# Side-chain changes in a minibinder against a MazG domain

The target is the NTP pyrophosphohydrolase MazG putative catalytic core domain-containing protein from Chloroflexota.

Target sequence: MKTEIIQEYYRQRGLSWPDHKSALLFYLSEVGELAEAYLAIQPAELTQEEQELLINFAKLGLEADEIVSRKPGWIRNNDRIRKENIAHEAADCNMMLSVFLETFCGQSVDDALLEKMALKLGHPINPIE

Starting binder, 74 residues: MSHEKSQRQIKELREASEAVGKVKNPYYLGLAVIVAAGKLLRRAAIARQAGDPHADENADEVLQILSDLYKRLR

Computed backbone of the complex, before any changes:
Amino acid sequence: MKTEIIQEYYRQRGLSWPDHKSALLFYLSEVGELAEAYLAIQPAELTQEEQELLINFAKLGLEADEIVSRKPGWIRNNDRIRKENIAHEAADCNMMLSVFLETFCGQSVDDALLEKMALKLGHPINPIE
Amino acid sequence: MSHEKSQRQIKELREASEAVGKVKNPYYLGLAVIVAAGKLLRRAAIARQAGDPHADENADEVLQILSDLYKRLR
Repeated sequence: MKTEIIQEYYRQRGLSWPDHKSALLFYLSEVGELAEAYLAIQPAELTQEEQELLINFAKLGLEADEIVSRKPGWIRNNDRIRKENIAHEAADCNMMLSVFLETFCGQSVDDALLEKMALKLGHPINPIE
Repeated sequence: MSHEKSQRQIKELREASEAVGKVKNPYYLGLAVIVAAGKLLRRAAIARQAGDPHADENADEVLQILSDLYKRLR
């Protein structure tokens, strides 16, 4: 995704563009959101003790999430869109990683990936034919 | 008492992280710790942007807990 689209999104949302340290913390928080979405749809292969610990850890996460605390229950989605939630959280991870990389290195994730793939292949992934 | 609340939740996170090291199947519990840590890191990031002098300390403590968790699980 091009950084210009993300910058326009921040402008339309009225969000402050973060410094690189904050961007990295936001990225790690989105990894947490992805993990939460994954846990919501995975069957637990846990002992009774481990299930009780998981419930206590989930309560800690809910208490830490001020957004969830302000909007309890009315944001709940039904089960048929839970996989869509994983995809949205993965997209948020990509966006925040893109923000971090632009802020710290002035580079897009897509260009960095293409460059890395070309180094591994010895040629661009899309060779001229 | 925003700082005191953050410090209490960080203490609870540390205890949760230590408990993960004692279970037979740490995968899901480790993920649950990462979920809670992520939310506390978001709070710290927002606080940092607002100039809160405790934000970096809180972020550092959460990151240390995650580092310790990784070492226990590897």

The site is mostly helical. Target Leu53, Leu54, Phe57 and Leu60 form one hydrophobic patch, and Leu25, Phe26 and Leu28 another, with many acidic residues nearby. The binder lays helix 2 across both patches, with helix 1 beside the first and helix 3 touching the second.

All structures and outcomes here are model predictions, so experiments might show different effects on binding. Each trial changes the template, the best design so far, and is compared with it.

## Trial 1: K24H and A59L

Together, K24H and A59L rank worse. Binder loop position 24 only grazes target Glu50 with either residue. In helix 3, Ala59 rests against target Leu25, a contact leucine fails to hold. That loss may matter, but the trial cannot separate the two changes.

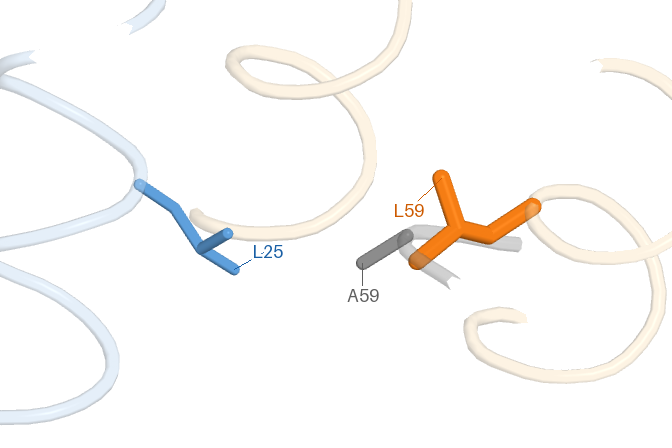
A59L beside target Leu25, with the old side chain gray, the new one orange and target residues blue. Throughout, dashed lines are the polar contacts of just the one model drawn; the text counts only contacts that most of the models share.

## Trial 2: E12K

E12K ranks about level with the template. In binder helix 1, lysine keeps the contact with target Leu60 and replaces a like-charge pairing with a salt bridge to target Glu63. Such a bridge may gain little when water competes for both charges.

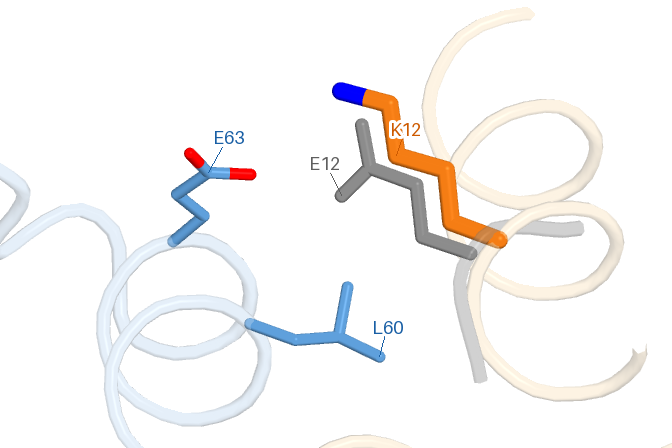
E12K with target Leu60 and Glu63.

## Trial 3: L13K

With L13K, the design ranks far worse. Leu13 in binder helix 1 lies against target Leu60, whereas the variant cannot be placed reliably on the target. A charge on this hydrophobic face is the likely cause.

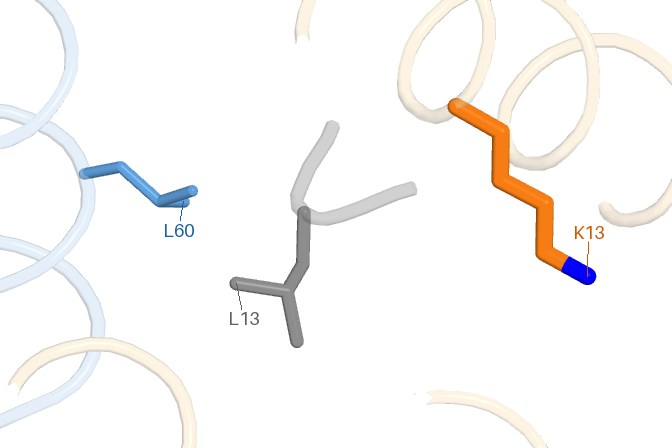
L13K laid onto the earlier design's pose, beside target Leu60.

## Trial 4: K24P

K24P leaves the ranking essentially unchanged. Proline gives up the loop lysine's marginal contact with target Glu50, and binder Asn25 loses its backbone hydrogen bond to the same residue. Neither seems essential here.

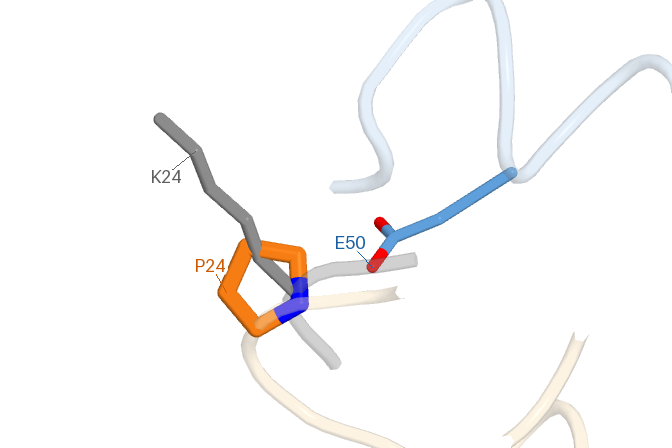
K24P near target Glu50.

## Trial 5: A16L

A16L ranks better and enters the template. From binder helix 1, alanine touches only target Phe57, while leucine also reaches Asn56. Binder Leu13 and Ala19 gain contacts with target Phe57 and Leu53, respectively. Fuller packing along this helix plausibly outweighs the contacts that helix 2 loses.

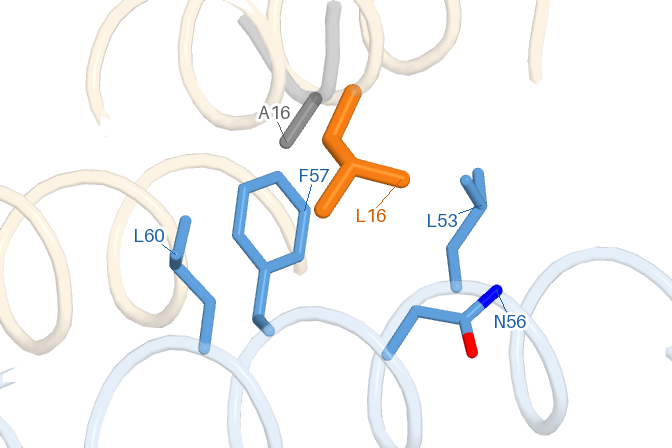
A16L with target Leu53, Asn56, Phe57 and Leu60.

## Trial 6: G38F

The G38F variant ranks far worse. Gly38 in binder helix 2 scarcely meets target Leu28 and Ser29; phenylalanine presses against target Leu28, Val31 and Gly32. Meanwhile, binder Arg43 loses its salt bridge to target Glu66. The ring probably needs more room than these helices leave, so added contact need not mean better fit.

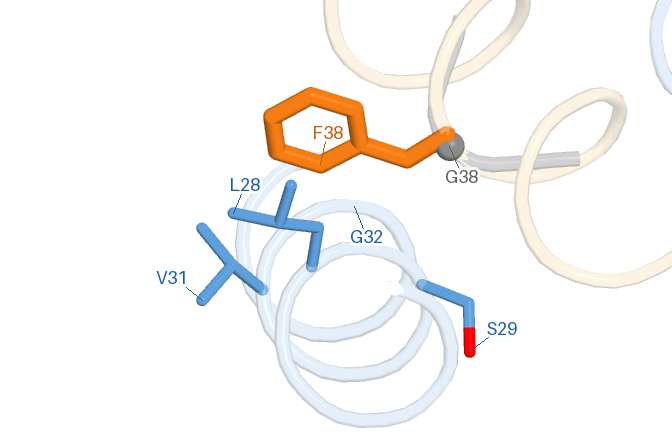
G38F with target Leu28, Ser29, Val31 and Gly32.

## Trial 7: Q9L and L29I

Combining Q9L and L29I ranks better, and both are carried forward. In binder helix 1, position 9 shifts from target Leu60 to Glu63 and Ala64. In helix 2, Ile29 keeps target Glu50 and Leu53 but releases Leu54 and Phe57. Binder Lys5 and Asn25 also gain hydrogen bonds to the target backbone. The helices may settle more favorably, though neither change can take the credit alone.

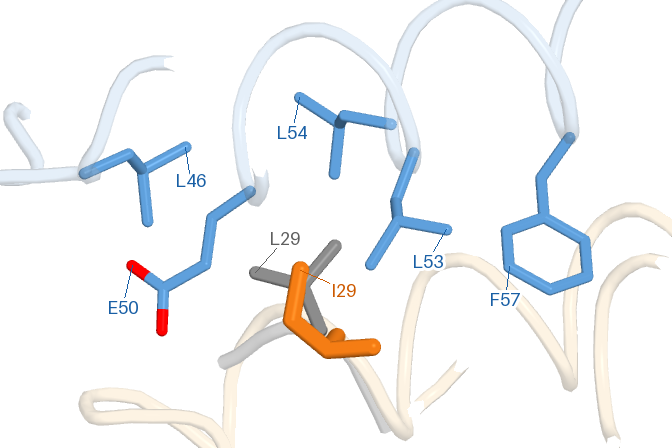
L29I with target Leu46, Glu50, Leu53, Leu54 and Phe57.

## Trial 8: A32P

A32P ranks worse. Proline retains the binder alanine's contacts with target Leu54 and Phe57 and adds Leu39. However, it lacks the backbone NH used in helical hydrogen bonding and may distort helix 2. Binder Lys5 also loses its polar links to target Glu63 and Glu66.

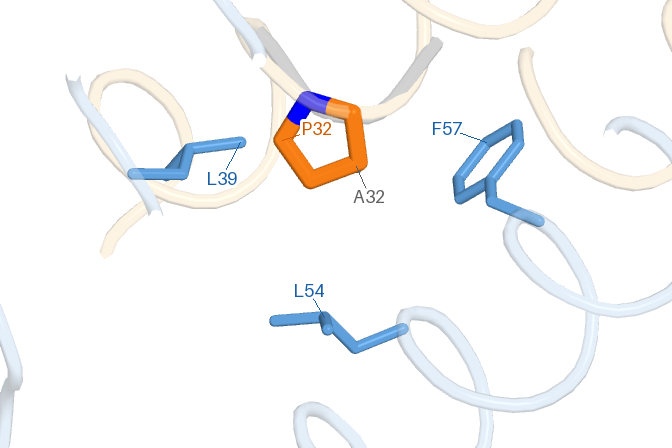
A32P with target Leu39, Leu54 and Phe57.

## Trial 9: A36Y

After A36Y, the design ranks far worse. Ala36 in binder helix 2 sits against target Phe57, and tyrosine extends to Leu60 and Gly61 as well. Binder Leu13 and Val20 both lose target Phe57, suggesting that the ring wedges its neighbors off the patch.

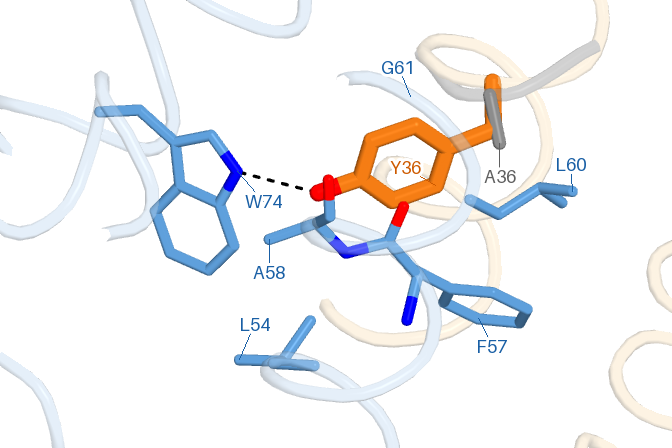
A36Y among target residues including Phe57, Leu60 and Gly61.

## Trial 10: I29M and L41F

The pair I29M and L41F ranks about the same, so the template stands. Along binder helix 2, Met29 adds target Leu54 and Phe57, and Phe41 adds target Leu25 to Leu28. Binder Ala32 and Ala36 lose contacts, however. The changes could each be neutral or could cancel.

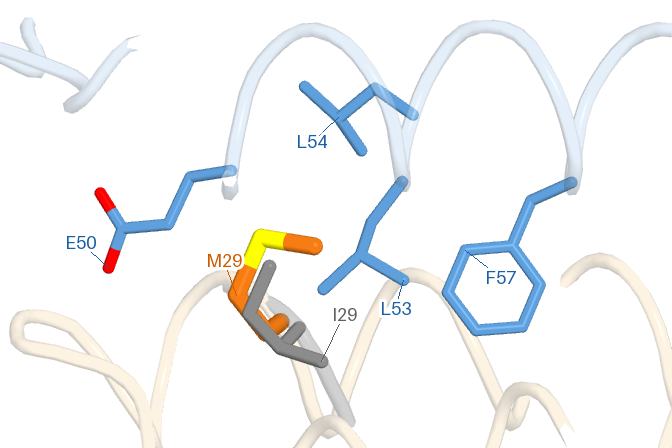
I29M with target Glu50, Leu53, Leu54 and Phe57.

## Trial 11: L16E

L16E makes little difference to the ranking, and leucine stays. Binder Glu16 still touches target Phe57, adds Leu53 and hydrogen-bonds to Asn56. Its methylene groups apparently supply packing while its charged tip finds a polar partner.

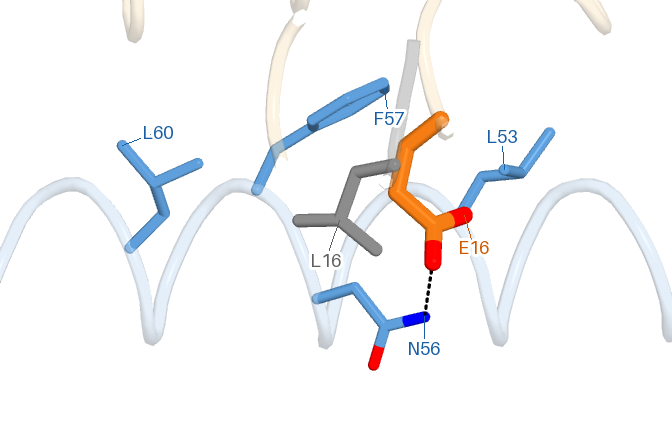
L16E with target Leu53, Asn56, Phe57 and Leu60.

## Trial 12: L13M

L13M ranks on a par with the template and is not kept. Both binder side chains contact target Phe57 and Leu60. Set beside L13K, this suggests that hydrophobic character matters more here than exact shape.

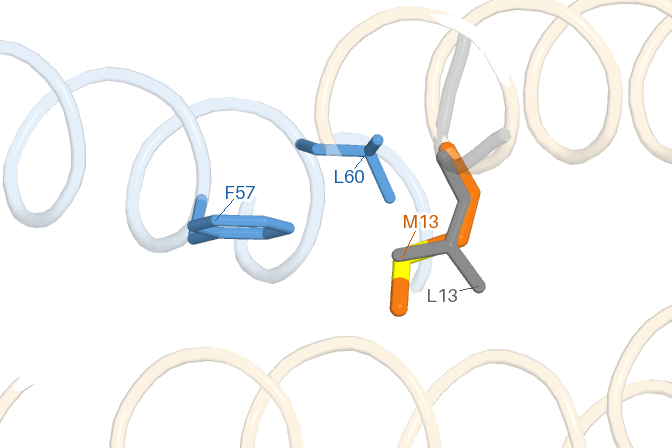
L13M with target Phe57 and Leu60.

## Trial 13: A36M

The A36M design ranks worse. Binder position 36 trades target Phe57 for Leu60, and binder Leu13 again loses its hold on that ring. As with tyrosine, bulk seems to disrupt neighboring packing, though flexible methionine costs less.

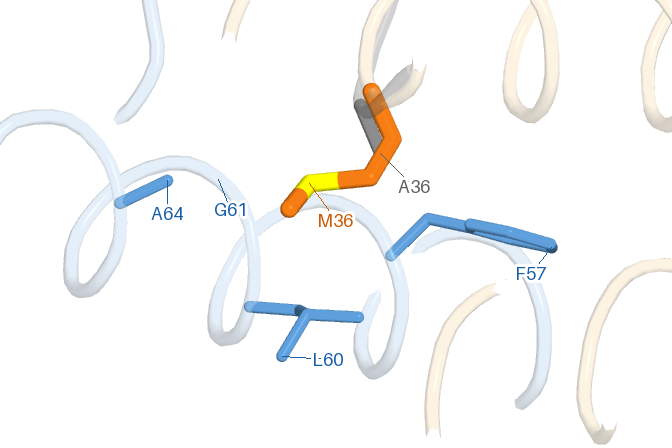
A36M with target Phe57, Leu60, Gly61 and Ala64.

## Trial 14: A59M

A59M ranks far worse. Binder position 59 touches target Leu25 before and after, so its own contacts do not explain the drop. Distant binder residues Asn25 and Tyr27 lose contacts, perhaps because the longer side chain tilts the binder.

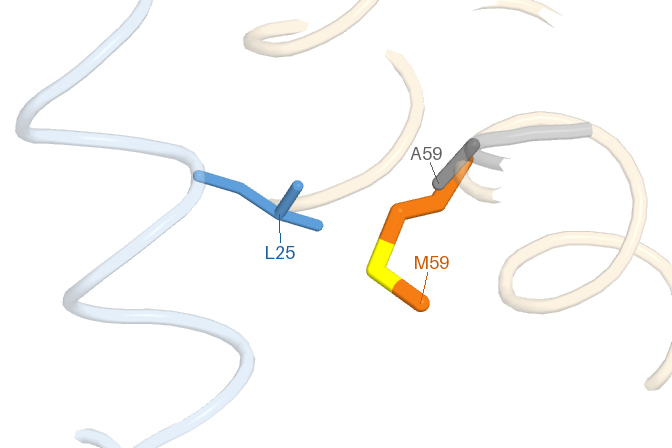
A59M beside target Leu25.

## Trial 15: V35A

V35A ranks better and joins the template. In binder helix 2, valine touches target Ala35 and Glu36, whereas alanine keeps only Glu36. Binder Leu16 now reaches target Leu60. The smaller side chain may let the helices sit closer, and alanine also favors a helix more than beta-branched valine does.

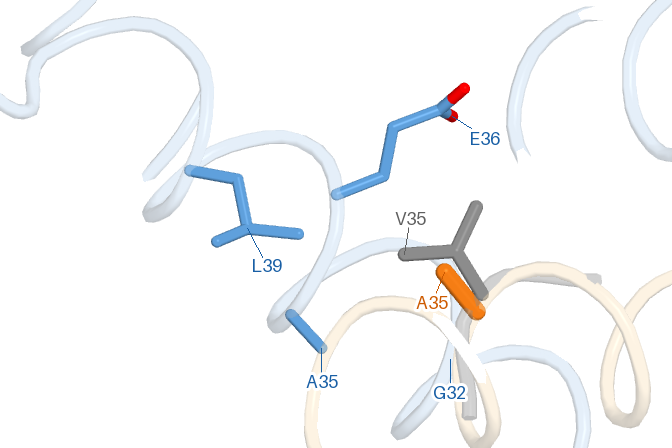
V35A with target Gly32, Ala35, Glu36 and Leu39.

## Trial 16: L16D

With L16D, the binder ranks far worse. Aspartate keeps target Phe57 but loses Asn56 and Leu60, and binder Lys5 and Arg8 lose salt bridges. One methylene shorter than glutamate, it probably holds its charge near the hydrophobic patch without reaching target Asn56. It is also a poorer helix former.

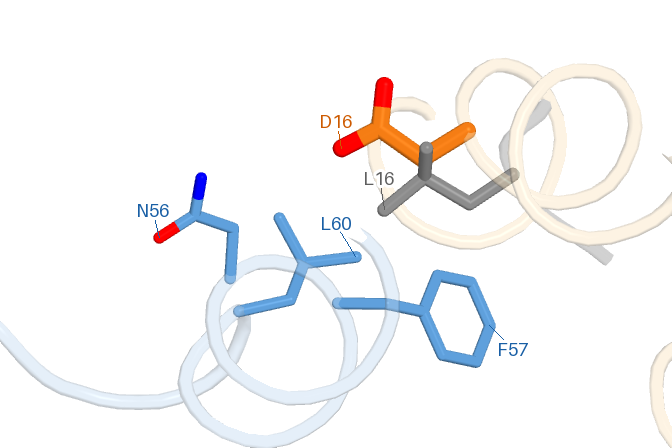
L16D with target Asn56, Phe57 and Leu60.

## Trial 17: K5A

K5A ranks about the same and is not adopted. Lys5 in binder helix 1 hydrogen-bonds to the backbone of target Glu63 and forms a salt bridge with target Glu66. Alanine makes no lasting contact, so these peripheral links appear dispensable.

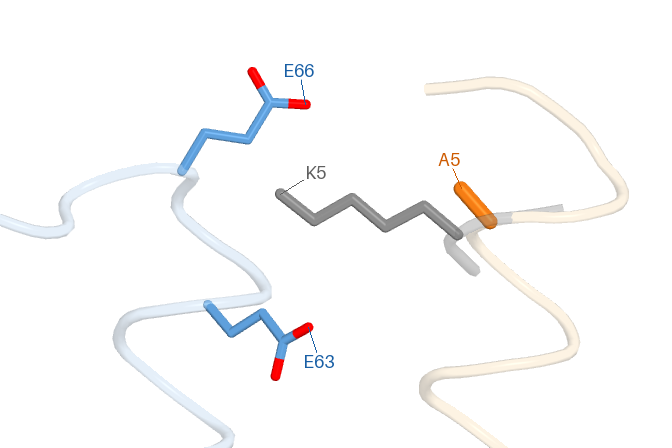
K5A with target Glu63 and Glu66.

## The final design

The best design carries Q9L, A16L, L29I and V35A. It ranks far better than the start, and its interface is predicted with confidence.

Final sequence: MSHEKSQRLIKELRELSEAVGKVKNPYYIGLAVIAAAGKLLRRAAIARQAGDPHADENADEVLQILSDLYKRLR

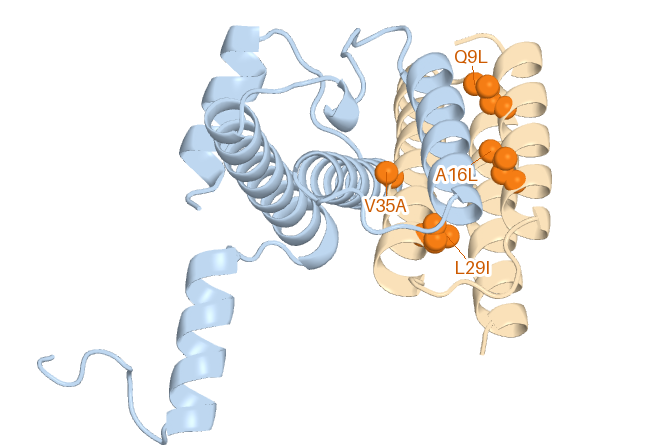
The final complex, with the target pale blue, the binder pale orange and side chains that differ from the start as orange spheres.

## What this target wants from a binder

The predictions favor nonpolar packing over target Phe57 and Leu60. Binder position 13 suits leucine or methionine, and position 16 suits leucine or glutamate, both of which reach target Asn56. Binder Leu9 and Ile29 are favored as a pair.

Where the helices meet closely, small binder residues are preferred: alanine at 32, 35, 36 and 59, and glycine at 38. Binder Tyr28 and Leu31 cover target Leu39, while binder Lys39 pairs with target Glu33, Glu36 and Asp65, though no trial tests these positions.

On the binder, the predictions argue against lysine at 13, aspartate at 16, proline at 32 and bulk at 36, 38 or 59. Adding or removing a peripheral salt bridge through position 12 or 5 makes little predicted difference.